A binder for this site on a clostridial PTS EIIA type-1 domain-containing protein has to cover a patch of methionine, aliphatic and aromatic side chains while accommodating the histidines, amides and charged groups among and around them. Burying nonpolar surface is favorable, but polar groups stripped of water generally need new partners. The structures and outcomes described here are all computed, and no affinity measurement supports them.

Target sequence: MIKKVNIDFISPMAGNIVPIESVEDEIFSDKVMGDGFAIIPTDGRVVAPFDSEIKVLYPGGHAIVLAHESGVAVMIHIGLELYKLGPELFEIYVEQEQKVKKGDILVKVNLKKAMESGVSLISPIVFINNEQIKVLKNNQNIALKERDIIEIYRDE

Starting design, a 65-residue minibinder: LKELYKKLKRAVKDGRKAIKAGRKIQKADNSSDGYQALGDAIEDSLDVIKEIFHEIKAEEARLNQ

Computed backbone of the complex, before any changes:
Amino acid sequence: MIKKVNIDFISPMAGNIVPIESVEDEIFSDKVMGDGFAIIPTDGRVVAPFDSEIKVLYPGGHAIVLAHESGVAVMIHIGLELYKLGPELFEIYVEQEQKVKKGDILVKVNLKKAMESGVSLISPIVFINNEQIKVLKNNQNIALKERDIIEIYRDE
Amino acid sequence: LKELYKKLKRAVKDGRKAIKAGRKIQKADNSSDGYQALGDAIEDSLDVIKEIFHEIKAEEARLNQ
Repeated sequence: MIKKVNIDFISPMAGNIVPIESVEDEIFSDKVMGDGFAIIPTDGRVVAPFDSEIKVLYPGGHAIVLAHESGVAVMIHIGLELYKLGPELFEIYVEQEQKVKKGDILVKVNLKKAMESGVSLISPIVFINNEQIKVLKNNQNIALKERDIIEIYRDE
Repeated sequence: LKELYKKLKRAVKDGRKAIKAGRKIQKADNSSDGYQALGDAIEDSLDVIKEIFHEIKAEEARLNQ
């Protein structure tokens, strides 16, 4: 039985929210790694979408796995290839295994430098523990920490 | 070009298997190590697939000359 999870999810990035199916990489668009959405960012700040623990912080800060106490887990992948531009693109504010509160800054991307590179900025936000995601706002600009952008469902 | 698309299909299939295995590990281990196994499967698969995608785009551009 699929049930809605009671998590007050806020957007971890500001930008244009798009369906995960529109990401030009089959691992994301076919939901191989899980259901979710993507954001084309307009601002470099990346924040915790809910109270969680940093389970994995990839070197350089380009990908972050956060787990909520309920078992809901999300990977925030900042761009698809931005990490190849070097670690100086990212300013890291957290450590692996650190507990964070909803809205805490995790990483700040030098978005101006990223945009100058011509590399795609699309940033998948995927739930990695077989969660099902209903996207409530699509193909529109959303603010950092904007509420009510998705609903999260789990099979019991 | 056909060979590159075959390579892509195999990489996606391999990625799916790796991520499924990583999920089993993480379900048994809620520590950072368990999540690392799953996250690494995702990142490794993403890197492989993206490089093949770039090869396809480069070959398509070459064939347009």

The binder meets the target with two helices and the loop between them. Each candidate is built from and compared with the current lead, initially the starting design.

## Candidate 1: L38A and K50A

Both swaps shorten side chains on binder helix 2, where L38 rests against target I128 and K50 against target E81. Predicted binding is much weaker. No reliable bound arrangement emerges. Lost side-chain packing is a plausible cause, though the effects of the two swaps cannot be separated.

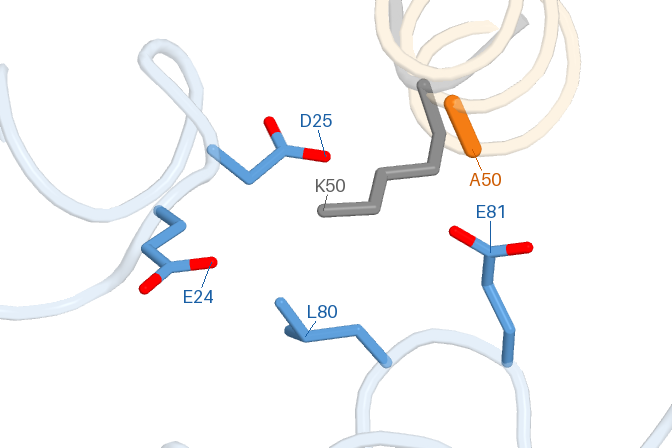
K50A is shown near target E24, D25, L80 and E81, with the old side chain gray, the new one orange and target residues blue. Here and below, any dashes link polar atoms that lie close in one sampled model; the discussion ignores those that don't recur across predictions.

## Candidate 2: I42R

Arginine replaces an isoleucine on helix 2 that sits among target M33, M75 and I128. The swap is predicted to impair binding severely. The binder cannot be placed with confidence, probably because this nonpolar cluster offers a long, charged side chain neither room nor a countercharge.

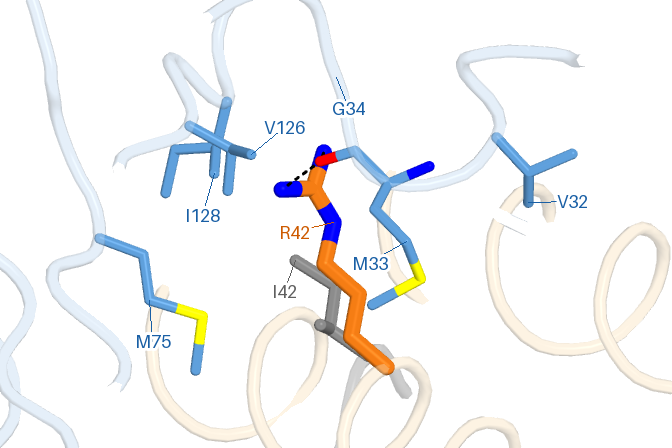
I42R is shown with target M33, M75, V126 and I128.

## Candidate 3: D40P

D40, on helix 2, hydrogen-bonds to target Y58 through both its backbone and its side chain. With proline there, predicted affinity is far lower. The complex is poorly defined. Proline lacks both the carboxylate and the backbone NH, so it may disturb the helix as well as the bonds to Y58.

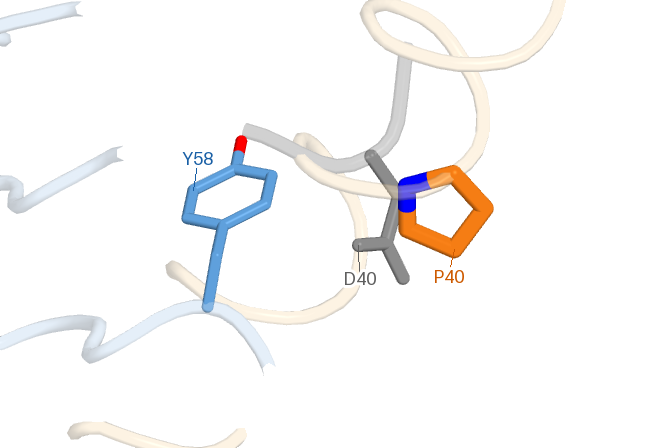
D40P is shown beside target Y58.

## Candidate 4: L38F and D40M

These helix 2 swaps enlarge the leucine touching target I128 and replace the aspartate bonded to target Y58. The candidate is expected to be a much weaker binder. It yields no dependable contacts. Phenylalanine may crowd the interface, and methionine cannot reproduce the carboxylate's hydrogen bond, but either swap or both could be responsible.

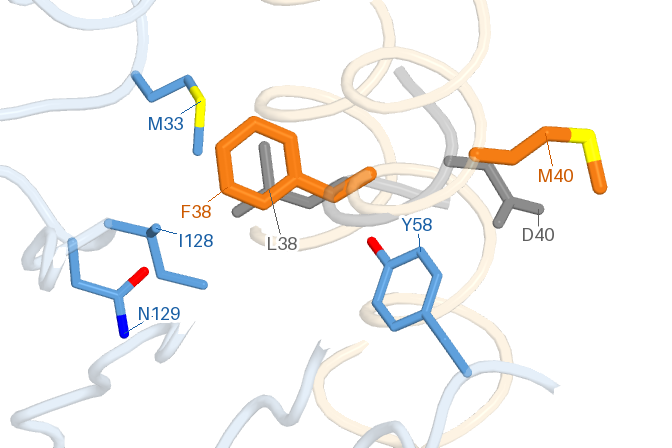
L38F and D40M are shown with target M33, Y58, I128 and N129.

## Candidate 5: K27L and F53M

K27 on helix 1 only grazes target N130, as F53 on helix 2 does target E24. Predicted binding is essentially unchanged, and the swaps are not kept. L27 brushes target N129, while M53 stays marginally in touch with E24. Among small shifts elsewhere, binder Y35 replaces Q26 as the hydrogen-bond partner of N129. Both swapped side chains seem too peripheral to matter much.

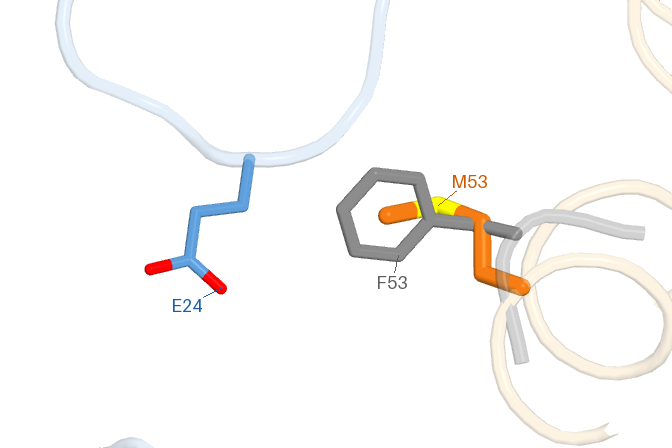
F53M is shown beside target E24.

## Candidate 6: R23K and F53Y

R23 on helix 1 hydrogen-bonds to target N130 and to the backbone of target M33 and I128, whereas F53 just reaches target E24. Predicted affinity is about the same, so the starting design remains the current lead. K23 lies against M33 and keeps the bond to its backbone, and Y53 skims target E24, D25 and E26. Lysine appears able to do part of arginine's job as a donor to backbone carbonyls, although it is not tested alone.

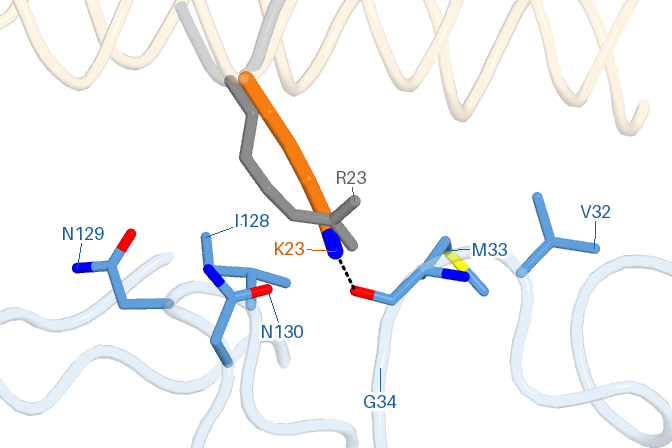
R23K is shown with target V32, M33, I128 and N130.

## Candidate 7: R23M

Methionine now replaces the arginine that bonds to target M33, I128 and N130. Predicted binding is far weaker. No trustworthy model of the complex results. Methionine retains much of the length but cannot donate a side-chain hydrogen bond, so it may cover the target's backbone carbonyls without satisfying them.

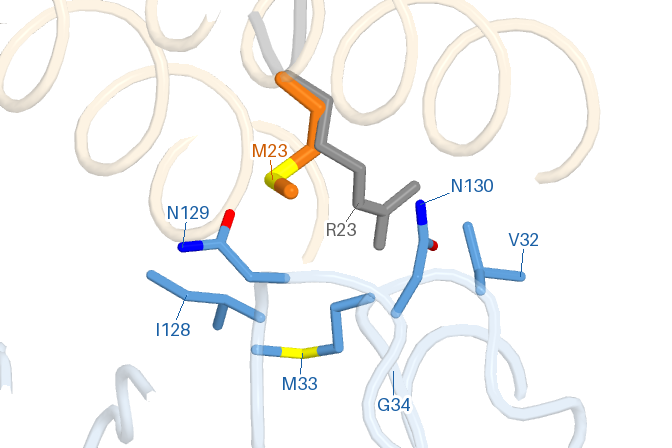
R23M, laid onto the earlier design's pose, is shown with target V32, M33, I128 and N130.

## Candidate 8: S32T

In the binder's loop, S32 hydrogen-bonds to target E97 and the backbone of target K55. Adding a methyl group through threonine is predicted to impair binding. T32 keeps the bond to E97 and leans on target Q96 and E97, but the bond to K55 is gone. The branch probably turns the hydroxyl away from the backbone, at a cost that the added packing does not repay.

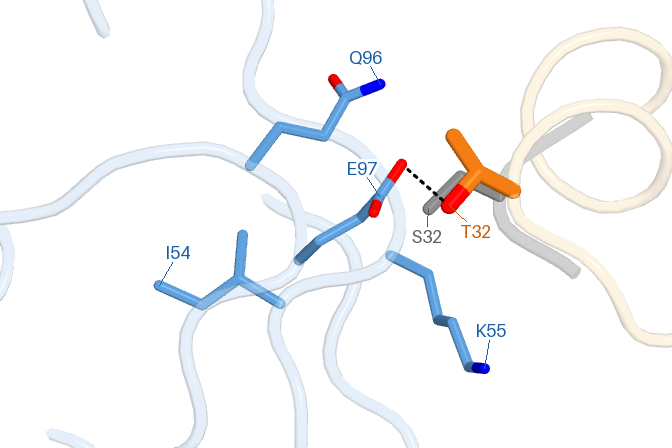
S32T is shown with target I54, K55, Q96 and E97.

## Candidate 9: D40I and H54K

On helix 2, D40 bonds to target Y58, and H54 lies against target E81 and hydrogen-bonds to it. Predicted affinity is much lower after these swaps. The binder's position is uncertain, so there is no evidence that lysine pairs with E81. The result fits a need for aspartate at position 40, though H54K may contribute.

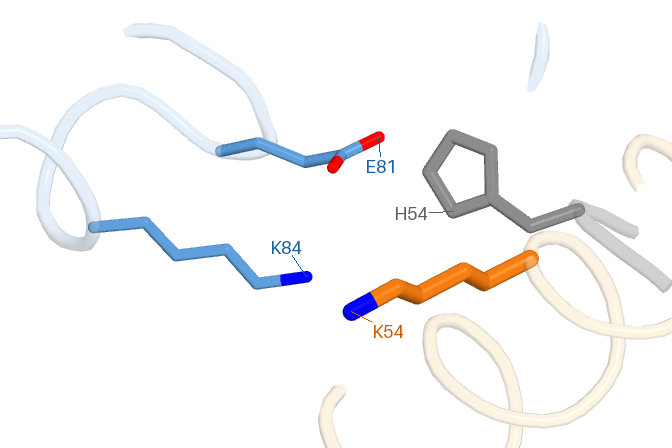
H54K is shown with target E81 and K84.

## Candidate 10: S31W and K50L

Loop residue S31 has no persistent contact with the target, while K50 on helix 2 lies alongside target E81. This candidate is expected to be a far weaker binder. Its bound geometry is unresolved, leaving no contacts to explain the loss. Tryptophan may be too bulky for the loop, or leucine may suit the acidic neighbor less well than lysine does.

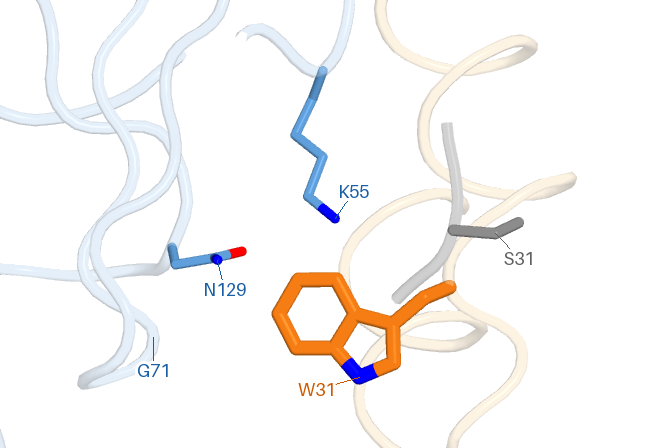
S31W, laid onto the earlier design's pose, is shown with target K55, G71 and N129.

## Candidate 11: I42V and E43D

Each swap trims one carbon from a helix 2 side chain. I42 contacts target M33, M75 and I128, and E43 rests on target Y58 while hydrogen-bonding to target H62 and H77. Predicted binding is weaker. The complex cannot be modelled with confidence. Since both swaps preserve chemical character, reduced reach or lower helix propensity at either position is a likely cause.

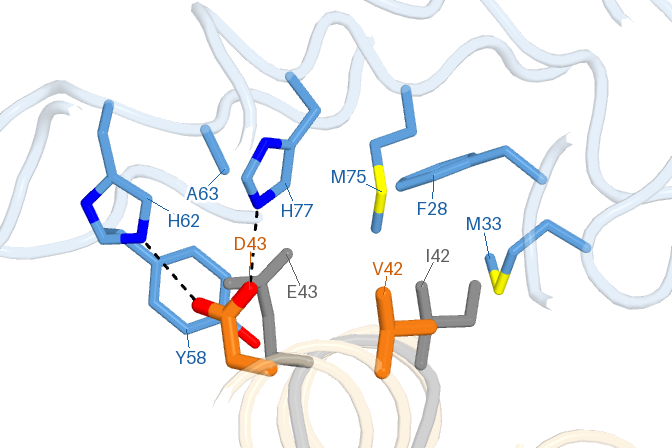
I42V and E43D are shown with target M33, Y58, H62, M75 and H77.

## Candidate 12: R23A

This swap cuts the helix 1 arginine, partner of target M33, I128 and N130, back to a methyl group. Predicted affinity is lower, though the drop is smaller than with methionine. A23 makes no lasting contact with the target. Taken with the lysine candidate, this suggests that the position favors a positively charged donor. Alanine may cost less than methionine because it leaves the carbonyls open to water.

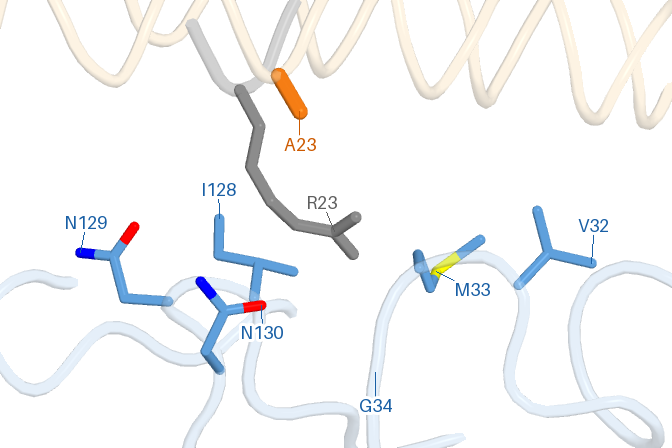
R23A is shown with target V32, M33, I128 and N130.

## Candidate 13: Q36R

Q36, early in helix 2, sits against target V56. Arginine there is predicted to improve binding, and this candidate becomes the current lead. R36 keeps the V56 contact and adds a hydrogen bond to target Q96. The longer side chain apparently reaches a polar partner while its aliphatic stem preserves the packing.

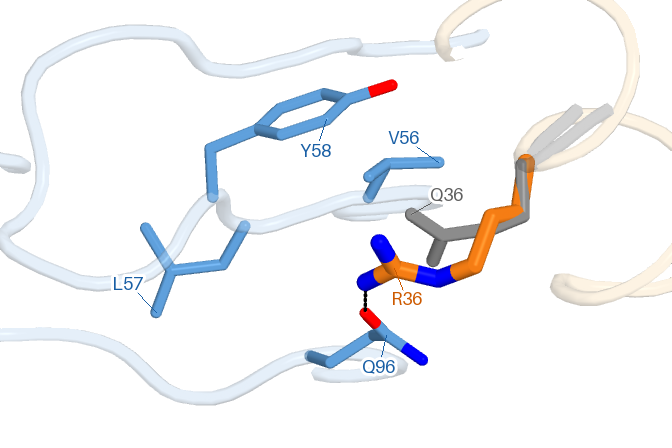
Q36R is shown with target V56, L57, Y58 and Q96.

## Candidate 14: E43M

Methionine replaces the helix 2 glutamate that touches target Y58 and hydrogen-bonds to target H62 and H77. Predicted binding is stronger, and the swap joins Q36R in the current lead. M43 nestles among target Y58, H62, A63, M75 and H77. The gain comes even though binder D47 loses its bond to target Y83 and K50 its contact with target E81. This partly nonpolar pocket probably favors a flexible, uncharged occupant, because glutamate's hydrogen bonds may not offset the cost of burying a charge.

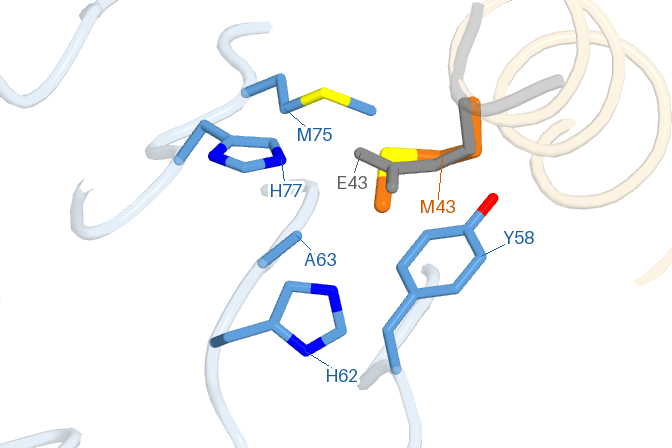
E43M is shown with target Y58, H62, A63, M75 and H77.

## Candidate 15: K27R

In the current lead, K27 on helix 1 has no consistent contact with the target. Arginine leaves predicted affinity about level and is not carried forward. R27 also finds no stable partner, which agrees with a peripheral role for this position.

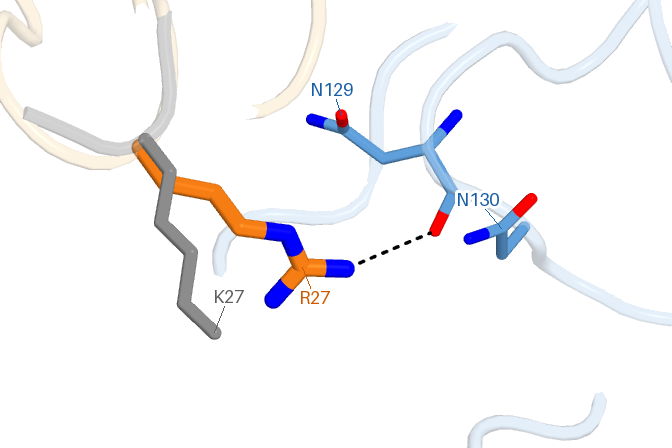
K27R is shown near target N129 and N130.

## Candidate 16: I49V and F53H

Farther along helix 2, I49 contacts target I27 and F53 only brushes target E24. The candidate is expected to be a stronger binder and becomes the current lead. V49 touches target D25 and I27, and H53 hydrogen-bonds to target E26. Binder S45 now meets I27 and K50 regains target E81, while L46 loses contact with target H77. Histidine may suit this acidic stretch better than phenylalanine, and valine may let the helix settle differently, but neither swap can be credited alone.

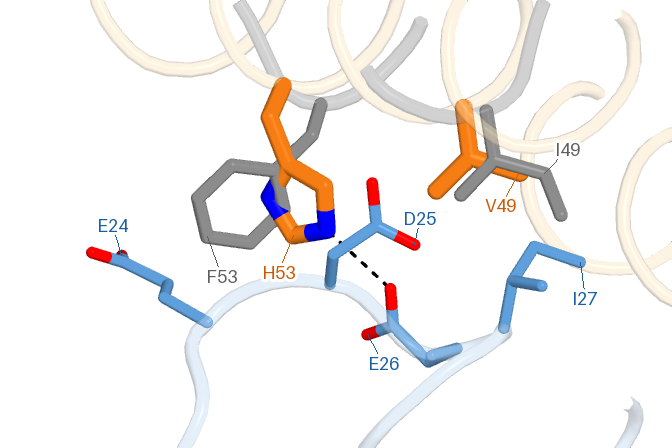
I49V and F53H are shown with target E24, D25, E26 and I27.

## The final design

Candidate 16 is the best overall. It carries Q36R, E43M, I49V and F53H, and its predicted binding is far stronger than that of the starting design.

Final sequence: LKELYKKLKRAVKDGRKAIKAGRKIQKADNSSDGYRALGDAIMDSLDVVKEIHHEIKAEEARLNQ

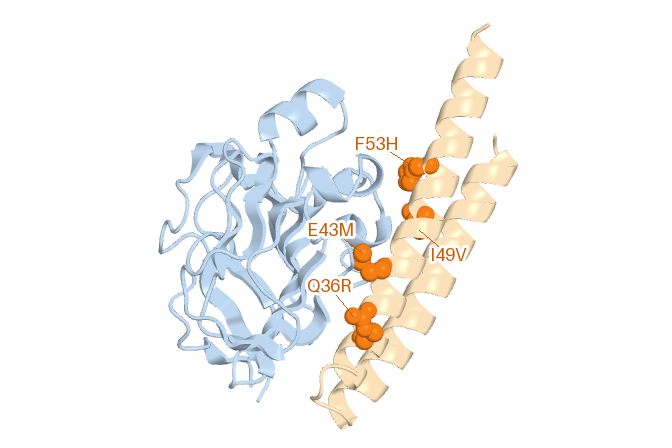
The final complex is shown with the target pale blue, the binder pale orange and the side chains that differ from the start as orange spheres.

## What the target wants from a binder

The predictions favor a nonpolar center on helix 2, with isoleucine at binder position 42 against target M33, M75 and I128, and methionine at 43 in the pocket lined by target Y58, H62 and H77. Binder L38 and K50 also appear worth keeping, although they are changed only alongside other residues. Binder I19, Y35 and L46 add packing in the model but are untested.

Around this center, the predictions favor well-placed hydrogen bonds: arginine or possibly lysine at 23 for the target's backbone, serine at 32 for the backbone of target K55, arginine at 36 for target Q96, and aspartate at 40 for target Y58. Valine at 49 and histidine at 53 are favored as a pair beside target D25, E26 and I27. Position 27 appears to matter little.

The predictions argue against a bulky charge at binder position 42, a carboxylate at 43, proline at 40, a nonpolar side chain at 23 and threonine at 32. Nonpolar side chains are favored where they fill a pocket, and polar ones where the target presents backbone groups or accessible hydrogen-bond partners.